The target is acylphosphatase from Rhodococcus jostii.

Target sequence: MERMTAWVHGFVQGVGFRWWTRARALELGLVGYAANQKDGRVLVIAEGPRDKLETLLTLLRSGDTPGAVDLVVEQWDSARGDLTGFVER

Starting antibody Fv, with heavy (HC) and light (LC) chains each numbered sequentially: VH: QVQLVQSGAEVKKPGASVKVSCKASGYTFTKGTMHWVRQAPGQGLEWMGRISPKIGKAKYAPRLQDRVTMTRDTSTSTVYMELSSLRSEDTAVYYCARLEDDEEEYWGQGTTVTVSS VL: DVVMTQSPLSLPVTLGQPASISCKSSQSLLEDDDPSLINWFQQRPGQSPRRLIYENSKLDSGVPDRFSGSGSGTDFTLKISRVEAEDVGVYYCMQVFGNLYTFGQGTRLEIK

Computed backbone of the complex, before any changes:
């Protein structure tokens, strides 16, 4: 069980991106959240099996998201285990 | 091979507008963003803004946001930068650029815009 | 509202010697886990700019490894381990913060 911290740059607020990300994360069995940042980015925090997290990362970079993703910068850690469900924040 | 081909040089009077085009080829036009950067004679680089060809939305440098508009035409794989209310300090070379991380960068050849009376 | 300040503005260097160019942001680019995103560009005389470094320290394709980038917070550095004649030009840092991009004013590198 690992934790992915992904900073998503682009035109990603107000376009259904957090809702879409939650839907994909739930399909993958991941827990965490997607949160708008004041500077226009979206922060995605997800925990689960590494292969499922890598699938989510690929989807975020796929060009098939709502809006337009420019860049995703990710960091990997051990899961903290303090998250339940996947929510929009 | 990726190419960014810009429209030709322009001479304008103060108060006019200019619209510079940048035609892209050799990659998926709707992937990533297109930046516009200008450089006045003897001066440094100034970022003007960027546009997503996928959705047609742009973000502009705050200093220019009242005068700059960026658009695109997906059928011709072309982005446009229009600068209005031209002043002599807008005399510059205007570049389009594709600057995706983890991918090779590309710059247009530059378009000289001269604003003079 | 980020201002990127470069120093020095003019940098004469002897061939084969190291060079170091500083870039300082007017505000921190970091919060918890927030990555710093500084790019470095070179513009040779009469040419379009060329990106050397992205994401603070990653070399762009085809860039010689004598170039390196480092730094965090508000202070960033581009280093050239051994200056060659082809390195003459102006060097710009560029900050990526959120959806905005800001160039520094440039550092002119010359061979003395």
């Amino acid at each position: 069980m690992e934790r992915m911290t992904a900073w998503v740059h682009g035109f990603v607020q107000g376009v259904g991106f957090r809702w879409w990300t939650r839907a994909r994360a739930l399909e993958l069995g991941l827990v965490g959240y997607a949160a708008n940042q004041k500077d226009g980015r979206v922060l995605v925090i997800a925990e689960g099996p590494r292969d499922k997290l890598e699938t989510l990362l690929t989807l975020l970079r796929s060009g098939d998201t709502p809006g337009a993703v420019d860049l995703v910068v990710e960091q990997w850690d051990s899961a903290r285990g303090d998250l339940t469900g996947f929510v929009e924040r | 091979q990726v190419q960014l081909v810009q429209s030709g040089a322009e001479v304008k009077k103060p108060g006019a507008s200019v619209k510079v085009s940048c035609k892209a080829s050799g990659y998926t036009f709707t992937k990533g963003t297109m930046h516009w950067v200008r450089q006045a004679p003897g001066q440094g680089l100034e970022w003007m803004g960027r546009i997503s060809p996928k959705i047609g939305k742009a973000k502009y440098a705050p200093r220019l946001q009242d005068r700059v508009t960026m658009t695109r035409d997906t059928s011709t794989s072309t982005v446009y930068m229009e600068l209005s209310s031209l002043r002599s300090e807008d005399t510059a070379v205007y570049y389009c650029a594709r600057l995706e991380d983890d991918e090779e960068e590309y710059w247009g050849q530059g378009t000289t815009v001269t604003v003079s009376s | 509202d980020v201002v990127m300040t470069q120093s020095p503005l003019s940098l004469p260097v002897t061939l084969g010697q190291p060079a170091s160019i500083s870039c300082k942001s007017s505000q921190s680019l970091l919060e918890d886990d927030d990555p710093s995103l500084i790019n470095w560009f070179q513009q040779r005389p009469g040419q379009s700019p060329r990106r050397l470094i992205y994401e603070n320290s990653k070399l762009d394709s085809g860039v010689p490894d004598r170039f390196s980038g480092s730094g965090s917070g508000t202070d960033f550095t581009l280093k050239i381990s051994r200056v060659e004649a082809e390195d003459v030009g102006v060097y710009y840092c560029m900050q990526v913060f959120g959806n905005l991009y800001t160039f520094g004013q440039g550092t002119r590198l010359e061979i003395k």

All structures and mutation effects here come from computational prediction, not from measurement.

## Step 1: LC P35M and G98Y

LC P35, in CDR-L1, rests against target W7 and V73, while LC G98, in CDR-L3, just grazes target H9, D39 and R41. The predicted affinity of the P35M/G98Y variant comes out far behind that of the starting design, our first reference.

The model cannot place this variant reliably. Both mutations add bulk and remove residues with unusual backbone preferences, so either could distort its loop. Neither is kept.

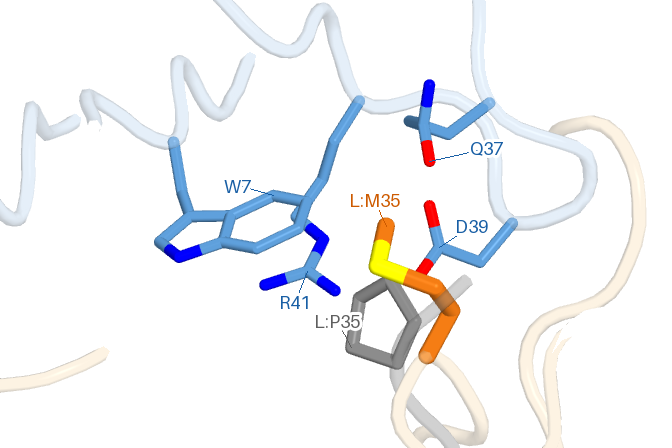
LC P35M near target W7, Q37, D39 and R41, with the old binder overlaid on the new pose (old side chain gray, new orange, target blue). The close-ups each come from a single predicted structure, whose polar contacts are dashed; the text counts only contacts that most of the models share.

## Step 2: HC D101V and LC P35V

Valine replaces both HC D101, which lies against target L71, and LC P35, on target W7 and V73. In the prediction, the pair probably makes the binder less sticky, and the reference stands.

HC V101 still meets L71, but LC V35 holds only V73. Neighboring contacts shift, and LC N99 loses its hydrogen bond to the target G10 backbone. Proline may help shape CDR-L1, although the two mutations cannot be separated.

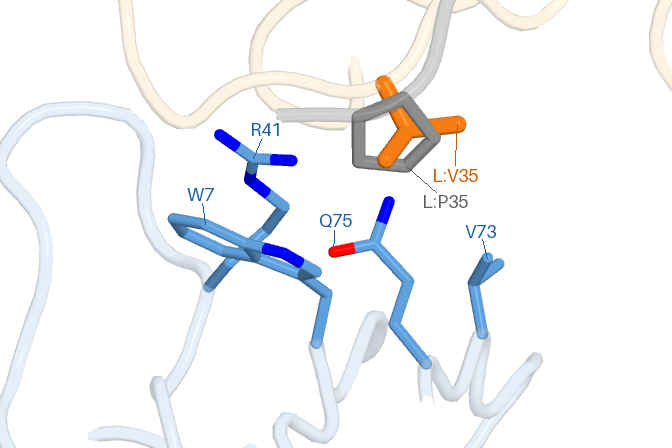
LC P35V with target W7, R41, V73 and Q75.

## Step 3: LC D34E

LC D34 leans on target W7 and forms a salt bridge with target R41. If D34E is made, binding is expected to be poorer, so the reference stays.

No dependable pose emerges. The charge is unchanged, which suggests that this loop, as it stands, has trouble accommodating an extra methylene.

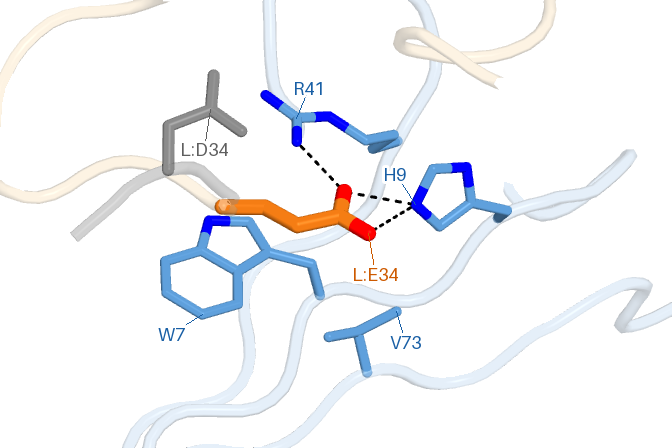
LC D34E with target W7, H9, R41 and V73.

## Step 4: LC D34Y and N99Q

LC D34, the partner of target W7 and R41, becomes tyrosine, and LC N99, which hydrogen-bonds to the target G10 backbone, becomes glutamine. Relative to the reference, the pair is predicted to strongly disfavor complex formation, and it is dropped.

The binding geometry is uncertain. Removing the carboxylate opposite R41 is a plausible cost, but this step cannot divide the blame.

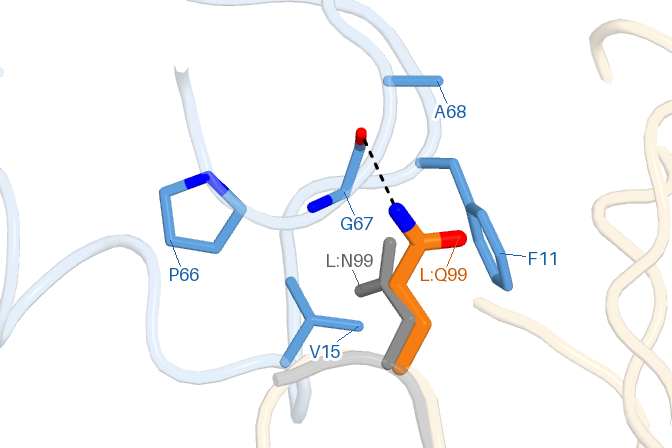
LC N99Q near target F11, V15, P66, G67 and A68, with the old binder overlaid on the new pose.

## Step 5: HC K54L and LC L37F

HC K54 hydrogen-bonds to the backbone of target G63, T65 and G67, while LC L37 only brushes target H9, L71 and V73. With K54L and L37F, the modelled complex forms far less readily, and the reference holds.

There is no trustworthy pose to inspect. Lysine's ammonium group suits a loop presenting backbone carbonyls, and leucine cannot replace those bonds. The larger phenylalanine may also crowd the interface.

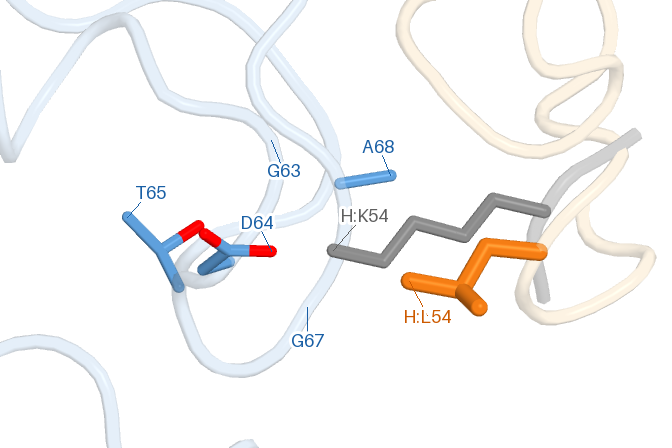
HC K54L with target G63, D64, T65, G67 and A68.

## Step 6: LC D33G and D34E

LC D33 makes a backbone hydrogen bond to target W7, and LC D34 contacts target W7 and R41. The computed affinity of the D33G/D34E variant comes out ahead, and it becomes the reference.

LC G33 hardly touches the target. LC E34 keeps the W7 contact and R41 salt bridge, and adds packing on target V73 and a hydrogen bond to target H9. LC D32 now pairs with R41 too, while HC R50 and I55 lose contact with target F11 and G67, respectively. Since D34E alone scores worse, glycine makes the difference here, perhaps by letting the loop flex to seat the longer side chain.

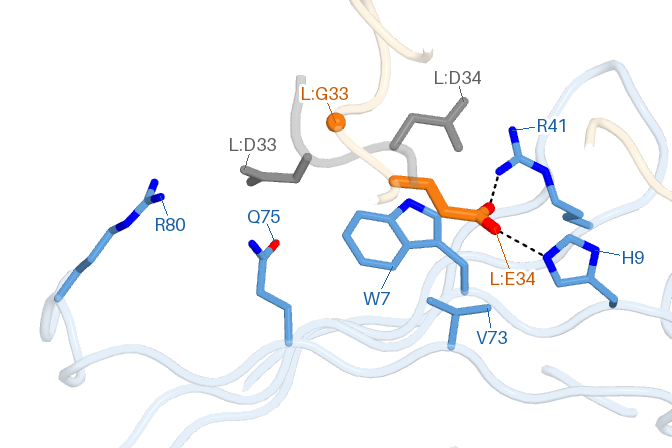
LC D33G and D34E with target W7, H9, R41, V73, Q75 and R80.

## Step 7: LC P35Y

LC P35 still sits on target W7 and V73. In the model, P35Y renders the binder much less sticky, so proline stays.

The variant finds no convincing placement. Every replacement tried here has come in a variant that falls, or probably falls, behind, and this step isolates the position. The site seems to suit proline's compact ring and constrained backbone.

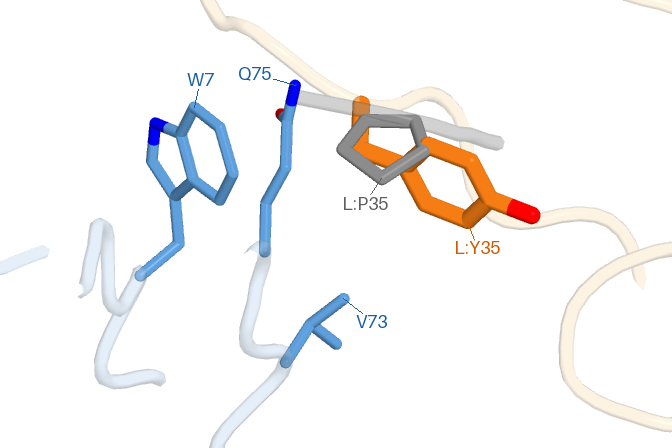
LC P35Y with target W7, V73 and Q75.

## Step 8: HC T33N and I55L

HC T33 lies against target D70, and HC I55 against target F11 and A68. If T33N and I55L are made, predicted binding is comparable, and the reference is unchanged.

HC N33 adds a hydrogen bond to D70, and HC L55 keeps F11 but trades A68 for target G67. Some packing appears elsewhere, while HC K54 loses its bond to target G63. The gains and losses may simply cancel.

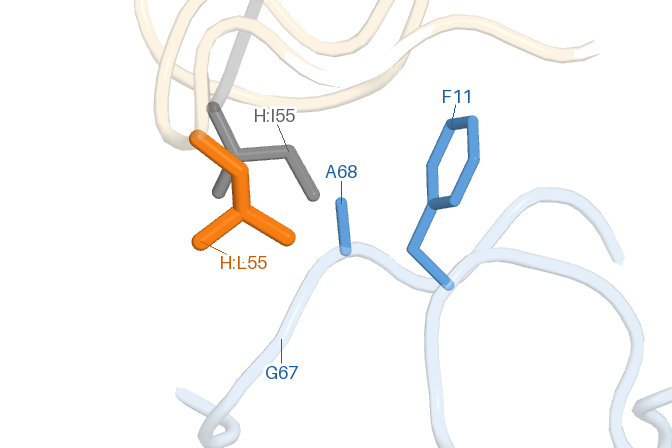
HC I55L with target F11, G67 and A68.

## Step 9: HC T33S and I55L

HC T33, beside target D70, now becomes serine, again with leucine replacing HC I55 over target F11 and A68. Relative to the reference, the pair seems to leave predicted complex formation unaffected, and it is not carried forward.

HC S33 hydrogen-bonds to D70, and HC L55 touches target F11, G67 and A68. The bond from HC K54 to target G63 is lost again, and HC E100 brings its negative charge near D70. HC position 33 appears to tolerate several small polar residues.

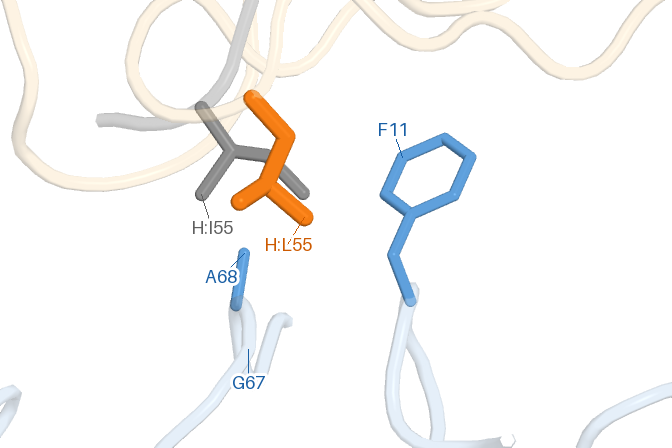
HC I55L beside target F11, G67 and A68.

## Step 10: HC D102R

HC D102, in CDR-H3, has no consistent contact with the target. Upon D102R, the complex is predicted to form more readily, giving a new reference.

The arginine forms a salt bridge with target E74 and lies along target R61, while HC D101 settles against target L71. A long, positive side chain suits E74 as a short acid cannot, and the new contacts apparently outweigh any repulsion from R61.

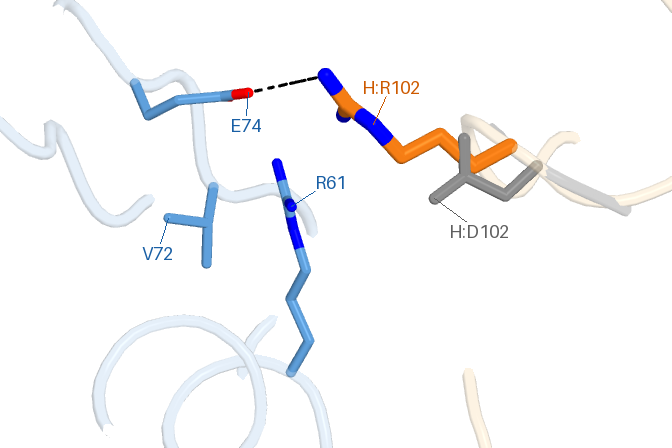
HC D102R with target R61, V72 and E74.

## Step 11: HC E105A and LC N99Q

HC E105 makes no lasting target contact, and LC N99 hydrogen-bonds to the target G10 backbone. Set against the reference, the predicted affinity of the E105A/N99Q variant comes out ahead, and both mutations are kept.

LC Q99 retains the G10 bond and also packs against target H9 and R41. LC Y101 gains a hydrogen bond to target D70, while HC D101 leaves target L71. HC A105 has no steady contact, so glutamine's reach is the simpler explanation, though removing a charge could help indirectly. In hindsight, LC D34Y looks the likelier problem in step 4.

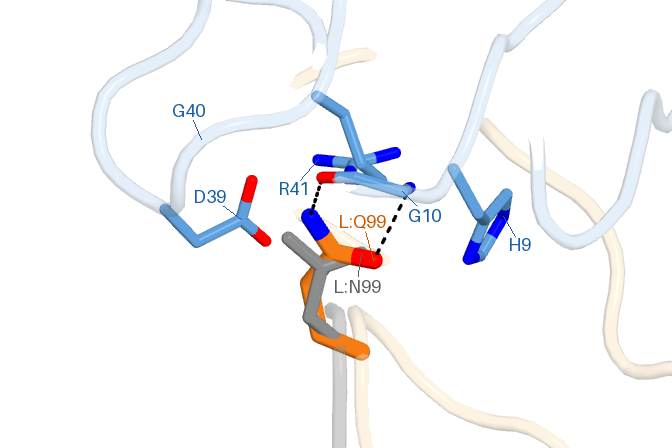
LC N99Q with target H9, G10, D39, G40 and R41.

## Step 12: HC I55L and LC E31D

HC I55 covers target F11 and A68, whereas LC E31 only skims target K38. Together, I55L and E31D render the modelled binder far less sticky, and neither is adopted.

With no reliable pose, contacts do not explain the drop. I55L is tolerated in steps 8 and 9, so suspicion falls on E31D, perhaps through the shape of CDR-L1, but the background has also changed.

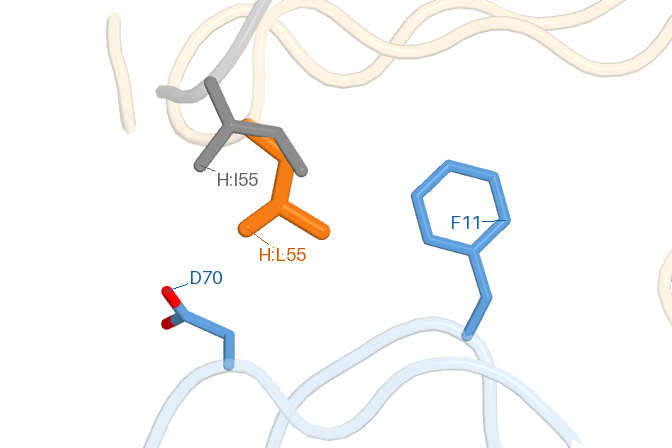
HC I55L near target F11 and D70, with the old binder overlaid on the new pose.

## Step 13: HC K54N and LC Q99H

HC K54 bonds to the backbone of target G63, T65 and G67, and LC Q99 engages target H9, G10 and R41. If K54N and Q99H are made, binding is expected to be much poorer, so the reference remains.

HC N54 keeps only the G67 bond, and LC H99 merely brushes H9. Contacts around target D70 rearrange, with the salt bridge passing from HC R50 to HC K59. Asparagine is probably too short to span the loop, and histidine's ring may not reproduce glutamine's geometry. Either could drive the loss.

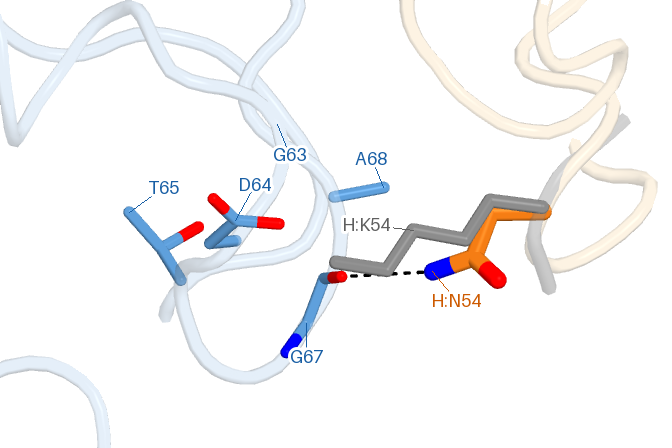
HC K54N with target G63, D64, T65, G67 and A68.

## Step 14: HC I55L and LC Q99N

HC I55, on target F11 and A68, becomes leucine, and LC Q99, on target H9, G10 and R41, reverts to asparagine. Relative to the reference, the pair is computed to disfavor complex formation heavily, and it is not kept.

HC L55 adds contact with target G67, while HC K54 again loses target G63. LC N99 holds H9 and G10 and gains a bond to the target D39 backbone, but no longer packs against R41. Read with steps 8, 9 and 11, this points toward glutamine's value, although such modest contact changes hardly account for so large a fall.

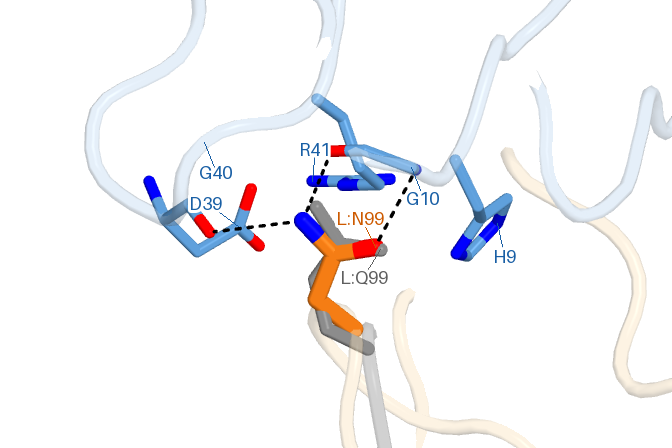
LC Q99N with target H9, G10, D39, G40 and R41.

## What the target wants

The best design is the reference from step 11, predicted to bind far better than the start. It carries HC D102R and E105A with LC D33G, D34E and N99Q.

Final sequence: VH: QVQLVQSGAEVKKPGASVKVSCKASGYTFTKGTMHWVRQAPGQGLEWMGRISPKIGKAKYAPRLQDRVTMTRDTSTSTVYMELSSLRSEDTAVYYCARLEDREEAYWGQGTTVTVSS VL: DVVMTQSPLSLPVTLGQPASISCKSSQSLLEDGEPSLINWFQQRPGQSPRRLIYENSKLDSGVPDRFSGSGSGTDFTLKISRVEAEDVGVYYCMQVFGQLYTFGQGTRLEIK

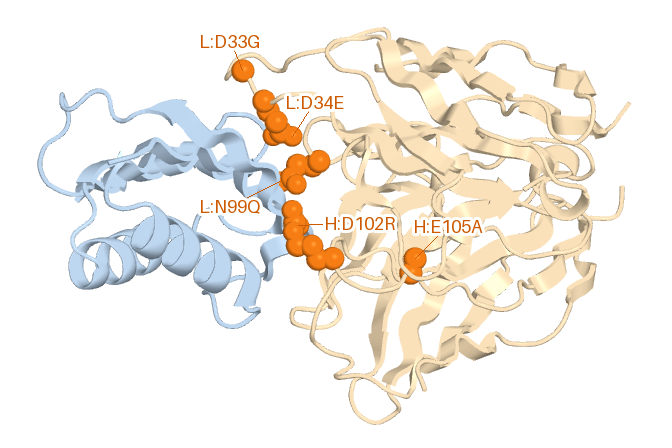
The whole final complex, with the target pale blue, the binder pale orange and side chains that differ from the start as orange spheres.

Around target W7, H9, R41 and V73, the predictions favor acids at LC 32 and 34 to pair with R41, and proline at LC 35 against W7 and V73. Glutamate at LC 34 is favored when glycine precedes it. Glutamine appears the best of those tried at LC 99, bonding to the target G10 backbone while lying against H9 and R41.

On the heavy chain, the models favor keeping lysine at HC 54 for the backbone of the target's G63 to G67 loop, and an aliphatic residue at HC 55, which surrounds target F11 together with HC S52, K57 and K59. Target D70 is met by HC R50, LC Y101 and a small polar residue at HC 33. Arginine at HC 102 extends the interface to target E74.

The predictions argue against bulk at LC 35 and, less directly because the mutations come in pairs, against aromatics at LC 34, 37 and 98 or giving up HC K54. Even swaps between aspartate and glutamate call for care in CDR-L1, where the effect of side-chain length can depend on the neighboring residue.